# Shaping a nanobody against a Helicobacter RusA nuclease

The target is a RusA family crossover junction endodeoxyribonuclease from Helicobacter: MHLDIEFKTEKIPSVNHTYSMGKNGVFKEKEVSCFQRELSVFANIQAQKQKARFFKGEQLEVALTFSVKNMRRDLDNMLKPVLDALQGIVFKNDCQIMRLTCIKKESKKAYELVYISVSEWNP

The binder starts as this nanobody: QVQLVESGGGLVQAGGSLRLSCVVSGSISNDYLAGWYRQAPGKQRELVAAIFRSGRIDYVDSVKGRFTISKDNAKKTVYLQMNSLKPEDTADYFCNLNRADGGFIMVWGQGTQVTVSS

The two are predicted to dock like this:
């Protein structure tokens, strides 16, 4: 059983734990929360369309591809917004993730993309 | 302070139609995620349809082709047009909004009951 999502957005948010409390920190947190909620809603719909069951206890393999307009963006700062959005919608907890593969590439389009693949982990 | 008031529910025969309205009160931008959800007795609340901030619209498969979500920014209202209603559509229907304007806000209404008789 496996779920594939392609999510288009104007900009994928980045979360830097060290600097999230700056003067604009509250505003950045709001945009991250809206991105996460939209991705959660989209993932819910995609899971139903693909007849993917909720992964409540299975060990998982997750692959993420970030298509970004600015290649200077740190890959690791984009992970948490995405994984948090899937928690409770696609899988119970990200501790289920046994393999996480992440790729960053340049977007040639006016928008950014997150490609998400979630499947059972088979060592 | 933002509030949502759903209306338009009622009793309808199978095959009939209803239009639900979700009136948004308070000062908000039009840049929000809007969704309709439903909850049947004894079941968890489930997503039915959504309008994303980009303008993209998606439906769960069980209502696609029968339900239409829309919004009217001038009237600050989100609609759910429900056609070809089935008994399994019987539920409380809830409107939900999420936005980042002036703070992260997630708002639920109190719901409107839809009952579809066979």
């Amino acid at each position: 059983m496996h779920l594939d999502i392609e999510f288009k957005t104007e900009k994928i948010p980045s979360v830097n734990h060290t600097y999230s409390m700056g003067k604009n920190g509250v505003f950045k947190e709001k945009e991250v929360s809206c991105f996460q909620r939209e991705l959660s809603v989209f993932a819910n719909i995609q899971a139903q369309k693909q007849k993917a069951r909720f992964f409540k206890g299975e060990q998982l393999e997750v692959a993420l591809t970030f298509s970004v307009k600015n290649m200077r963006r740190d890959l690791d700062n984009m992970l948490k917004p995405v994984l948090d959005a899937l928690q409770g919608i696609v899988f119970k907890n990200d501790c289920q993730i046994m393999r996480l593969t992440c790729i960053k590439k340049e977007s040639k389009k006016a928008y950014e993309l997150v490609y998400i693949s979630v499947s059972e982990w088979n060592p | 302070q933002v509030q949502l008031v759903e209306s338009g529910g009622g009793l309808v025969q199978a095959g009939g139609s209803l239009r639900l309205s979700c009136v948004v009160s308070g000062s908000i931008s039009n840049d929000y995620l809007a969704g309709w959800y439903r909850q049947a007795p004894g079941k968890q609340r489930e997503l039915v349809a959504a309008i994303f901030r980009s303008g993209r619209i998606d439906y769960v498969d069980s209502v696609k082709g029968r339900f239409t979500i829309s919004k009217d920014n001038a009237k600050k209202t989100v609609y759910l047009q429900m056609n070809s209603l089935k008994p399994e559509d019987t539920a409380d229907y809830f409107c939900n909004l999420n936005r980042a304007d002036g703070g992260f806000i997630m708002v639920w209404g109190q719901g409107t009951q839809v009952t579809v008789s066979s």

The site on the target is mostly helical, running from K30 to K49, with F7, K8 and E10 alongside. It mixes charged residues with the hydrophobic V41, F42 and I45.

All structures and binding changes here are computed, not measured. Numbering is sequential along each chain, not an antibody scheme. Each mutant alters the binder and is compared with the working design, the best so far.

## 1. R to L at position 53

R53, in CDR2, forms salt bridges with the target's E31 and E38 and touches C34. If we swap in leucine, does the binder hold on any differently?

Yes, predicted binding is far worse, and no reliable complex emerges. Leucine has no charge to offer these glutamates, a likely cause.

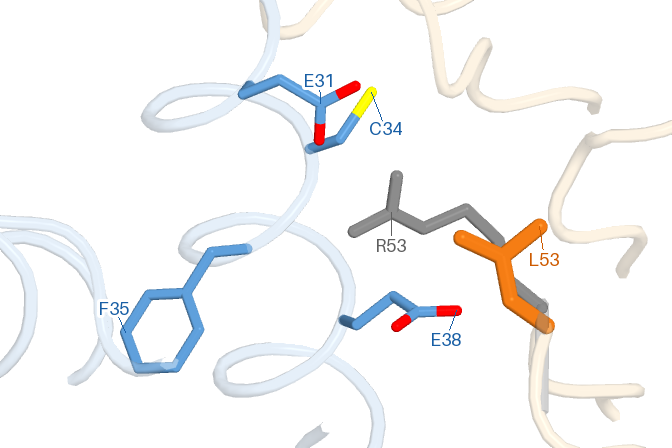
R to L at position 53, overlaid on the earlier pose near target E31, C34, F35 and E38, with the old side chain gray, the new orange and the target blue. These views use one predicted model apiece and draw its polar contacts as dashes; the discussion ignores those that don't recur across predictions.

## 2. M to Q at position 106

M106, in CDR3, only grazes the target's R37. Does glutamine tighten or loosen the modelled complex?

It tightens it, and this mutant becomes the working design. Q106 hydrogen bonds to R37, so its amide probably suits arginine better than methionine's largely nonpolar chain.

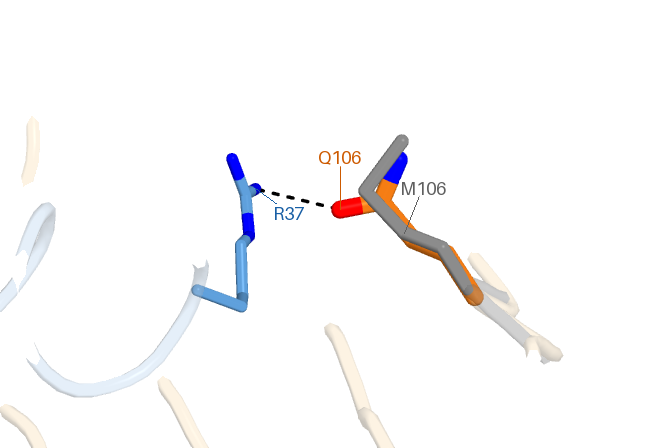
M to Q at position 106, with target R37.

## 3. N to D at position 98

N98, in CDR3, lies against the target's R37. Would aspartate improve or spoil binding?

It is predicted to spoil it, so N98 stays. D98 gains a salt bridge with R37, while the binder's L47 loses contact with target V41. Perhaps the bridge fails to repay the cost of pulling charges away from water.

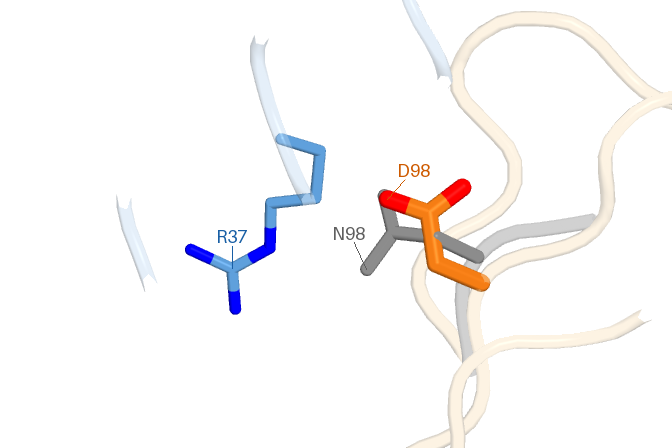
N to D at position 98, with target R37.

## 4. A to P at position 100

A100, in CDR3, rests on the target's C34. With proline here, does the hold change?

Yes, the predicted hold weakens, and we keep alanine. P100 still meets C34, so the contacts offer no explanation. Proline may constrain the loop awkwardly.

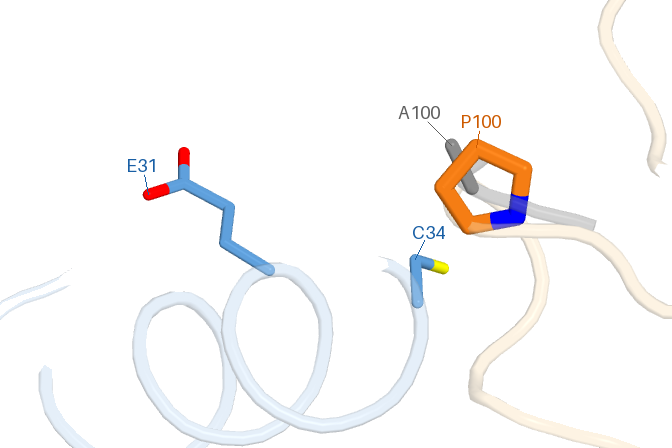
A to P at position 100, with target E31 and C34.

## 5. D to R at position 58

D58, in CDR2, touches the target's I45 and forms a salt bridge with K49. In the model, does arginine make the complex tighter or looser?

Much looser, with no dependable placement of the binder, so D58 remains. Reversing the charge presumably turns attraction to K49 into repulsion.

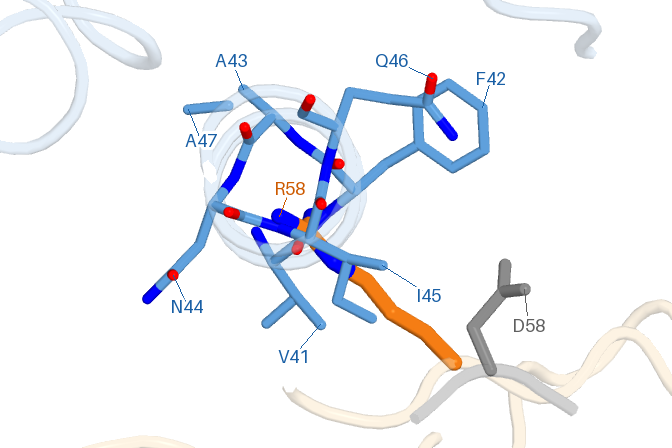
D to R at position 58, overlaid on the earlier pose beside target V41 through A47.

## 6. L to A at position 33

L33, in CDR1, sits against the target's R37 and E38. Can you tell whether alanine helps or harms binding?

It harms predicted binding badly and is dropped. The model finds no convincing complex, which suggests that alanine is too small to fill this space.

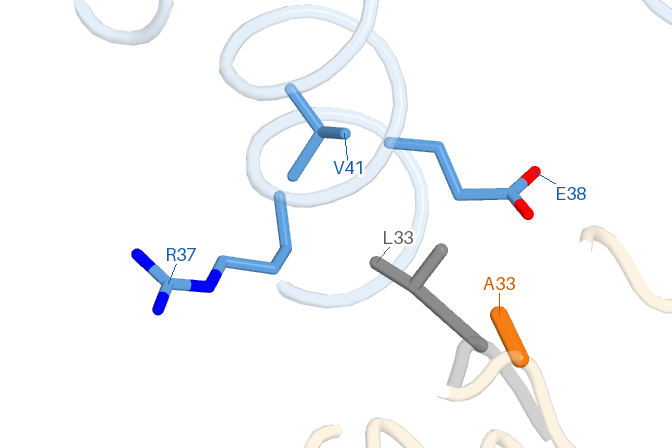
L to A at position 33, overlaid on the earlier pose near target R37, E38 and V41.

## 7. F to A at position 104

In the working design, F104 of CDR3 just brushes the target's K30. If we put in alanine, does the binder grip differently?

Yes, it is predicted to grip better, and we carry A104 forward. Alanine makes no lasting target contact, but the binder's G103 gains a backbone hydrogen bond to K30. Removing the ring may let the loop settle.

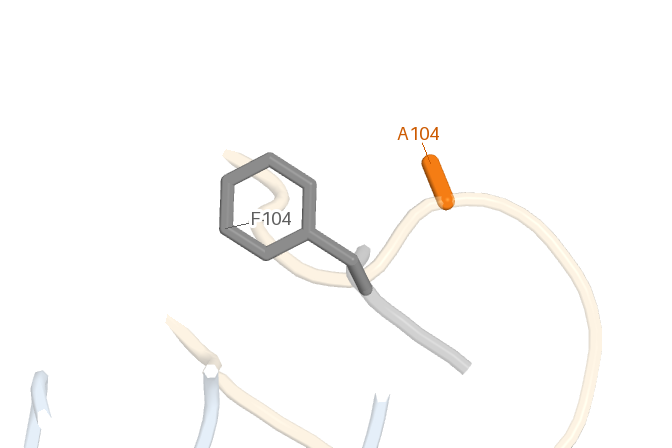
F to A at position 104, with the old binder overlaid on the new pose and no target residue near enough to draw.

## 8. R to F at position 53

R53 now forms a salt bridge with the target's E31, touches C34 and E38, and makes a backbone hydrogen bond to E38. Does phenylalanine tighten or loosen the modelled complex?

It loosens it greatly, so arginine stays. F53 keeps the C34 and E38 contacts, hydrogen bond included, but loses the salt bridge. Together with the leucine mutant, this suggests that bulk cannot replace positive charge here.

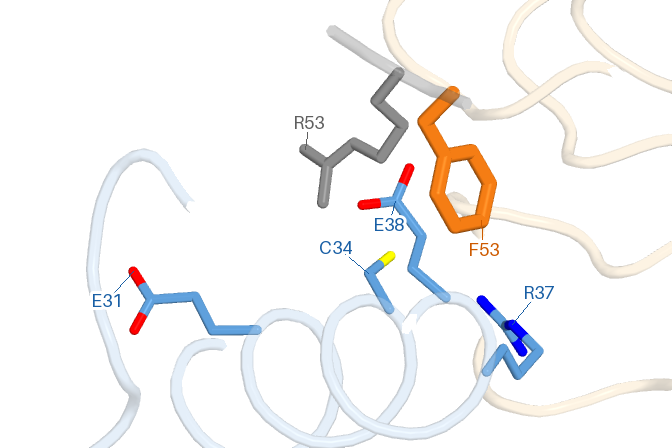
R to F at position 53, with target E31, C34, R37 and E38.

## 9. N to D at position 98

N98 still lies against the target's R37, but the binder now carries A104. Does aspartate improve or spoil binding in this setting?

It again spoils predicted binding and is set aside. D98 pairs with R37 and the binder's R53 gains a bridge to target E38, while A100 loses touch with target K30. Extra salt bridges do not guarantee a better prediction.

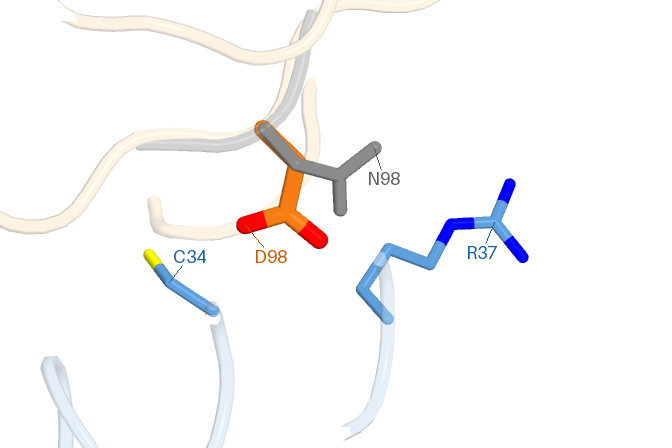
N to D at position 98, with target C34 and R37.

## 10. F to G at position 52

F52, in CDR2, covers the target's E38, V41 and F42. Does the hold change if we swap in glycine?

Yes, the modelled hold weakens, so F52 is retained. G52 only skims E38 and F42. The binder's L33 and A50 pick up contact with F42, but apparently cannot replace the ring on this hydrophobic patch.

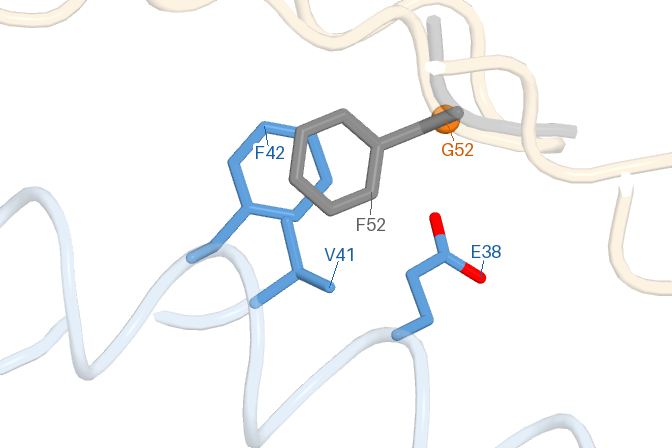
F to G at position 52, with target E38, V41 and F42.

## 11. Positions 31, 33, 98 and 102

This mutant combines D to N at position 31, L to T at 33, N to F at 98 and G to D at 102. D31 has no lasting target contact. L33 meets the target's R37 and E38, N98 meets R37, and G102 makes a backbone hydrogen bond to K30. Does the modelled complex tighten or loosen?

It loosens sharply, leaving no trustworthy arrangement, and none of the mutations is kept. Shrinking position 33 is a suspect, given the alanine result, but we cannot single out a cause.

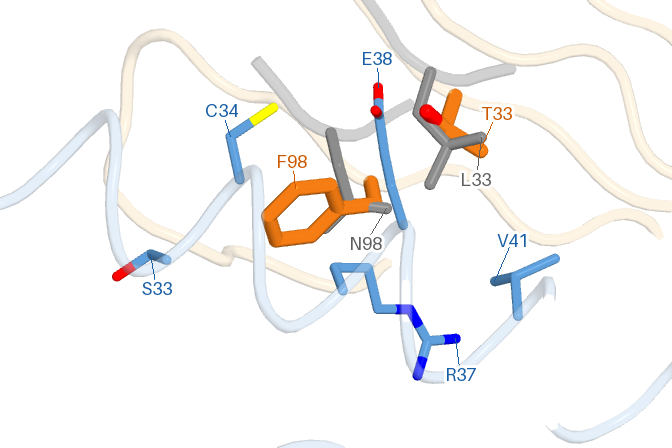
N to F at position 98 and L to T at 33, with target S33, C34, R37, E38 and V41.

## 12. Positions 33, 56, 58 and 98

Here we combine L to F at position 33, R to D at 56, D to E at 58 and N to D at 98. L33 touches the target's R37 and E38, and N98 touches R37. R56 rests on target F42, close to the like-charged K49, while D58 meets I45 and pairs with K49. Would this set improve or spoil binding?

It improves predicted binding and becomes the working design. F33 lies against the target's E38 and V41. D56 forms a salt bridge with K8, as does D98 with R37. E58 keeps aspartate's contacts and also reaches F42. The binder's F52 and S54 now touch target F7 and K8, respectively.

Fuller packing and better matched charges may both contribute, but this mutant alone cannot divide the credit. D98, unfavorable twice by itself, may simply be carried along.

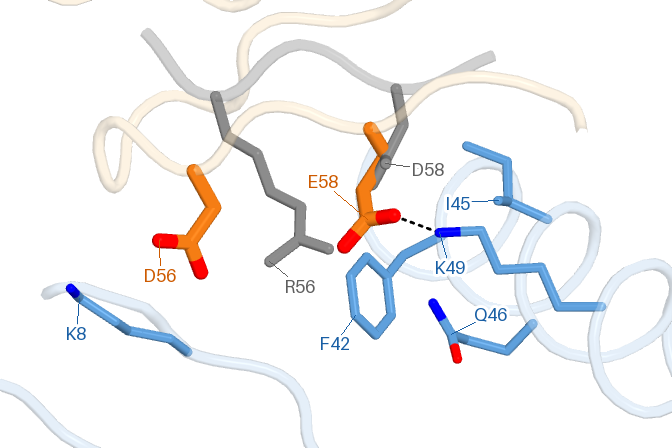
D to E at position 58 and R to D at 56, with target K8, F42, I45, Q46 and K49.

## 13. Positions 31, 56, 100 and 102

Next come D to Q at position 31, D to T at 56, A to V at 100 and G to E at 102. D31 sits near the target's like-charged E10, D56 pairs with K8, A100 touches E31 and C34, and G102 has no lasting contact. Does the binder hold on any differently?

Not really: predicted binding is about the same, and the working design stands. Q31 grazes target E10 and T56 grazes F42, while V100 and E102 make no stable contact. The binder's R53 and R99 gain salt bridges with target E31, so gains and losses may cancel.

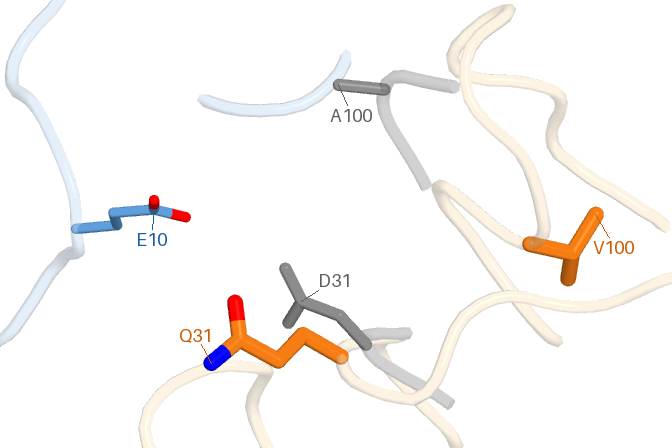
A to V at position 100 and D to Q at 31, with target E10 and the old binder overlaid on the new pose.

## 14. D to S at position 56

D56 forms a salt bridge with the target's K8. Does serine tighten or loosen the modelled complex?

Neither appreciably, so D56 stays. S56 makes only glancing contact with K8. As with threonine, losing the bridge seems to cost little. If position 56 helped in mutant 12, removing arginine may have been what mattered.

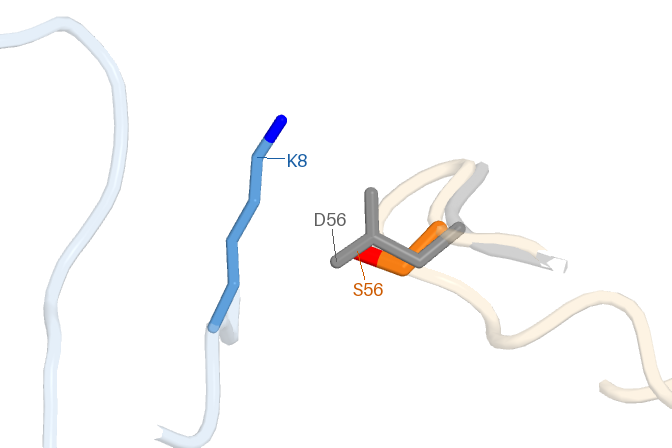
D to S at position 56, with target K8.

## 15. F to L at position 33

F33 lies against the target's E38 and V41. Would returning to leucine help or harm binding?

It harms predicted binding, so we keep F33. L33 touches R37 and E38 but misses V41, although the binder's R53 regains its bridge to target E31. This reversal isolates a benefit from phenylalanine, probably because the larger side chain reaches V41.

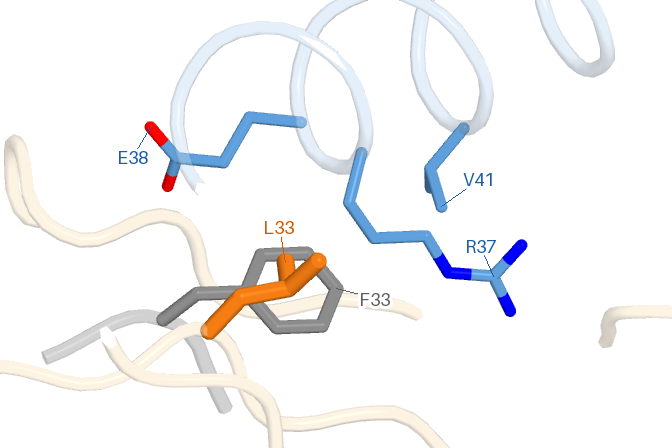
F to L at position 33, with target R37, E38 and V41.

## 16. Positions 52, 54, 98 and 103

This mutant has F to M at position 52, S to G at 54, D to E at 98 and G to T at 103. F52 contacts the target's F7, E38, V41, F42 and I45. S54 touches K8, D98 pairs with R37, and G103 brushes K30. Does the hold change?

Yes, the predicted hold is far weaker, with no credible complex, and the set is discarded. Losing the F52 ring is a plausible cause, but any of the mutations could contribute.

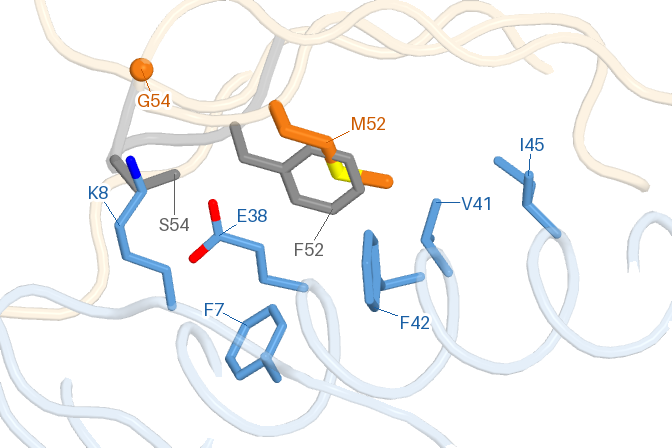
F to M at position 52 and S to G at 54, with target F7, K8, E38, V41, F42 and I45.

## The resulting design

Mutant 12 is the best overall, with a confidently modelled interface and far better predicted binding than the start. It carries the new residues F33, D56, E58, D98, A104 and Q106.

Its sequence is: QVQLVESGGGLVQAGGSLRLSCVVSGSISNDYFAGWYRQAPGKQRELVAAIFRSGDIEYVDSVKGRFTISKDNAKKTVYLQMNSLKPEDTADYFCNLDRADGGAIQVWGQGTQVTVSS

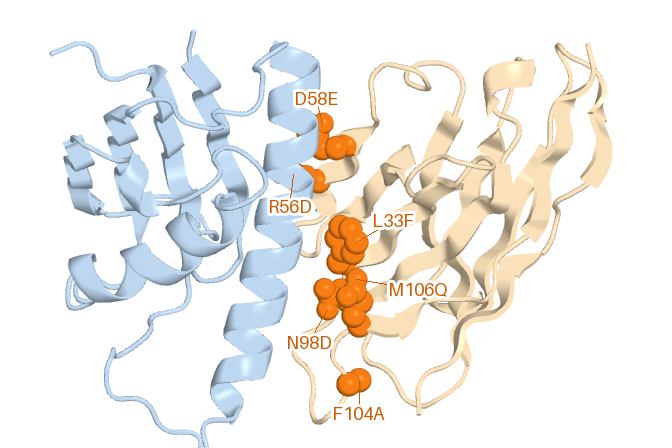
The whole final complex, with the target pale blue, the binder pale orange and side chains that differ from the start as orange spheres.

## What this target wants

The predictions favor an interface carried by binder positions 33, 52, 53 and 58. Phenylalanines at 33 and 52 cover the target's E38 and V41, with F52 extending over the hydrophobic F7, F42 and I45. Arginine at 53 answers the target's E31 or E38, and an acidic residue at 58 answers K49.

In CDR3, the predictions prefer alanine to phenylalanine at 104 and glutamine to methionine at 106, although neither is a notable contact in the final model. Position 56 accepts aspartate or serine about equally.

The predictions argue against small side chains at 33 or 52, hydrophobic replacements at 53, arginine at 58 and proline at 100. They also warn against trusting a salt bridge by its appearance: aspartate at 98 pairs with the target's R37, yet lowers predicted binding both times it is introduced alone.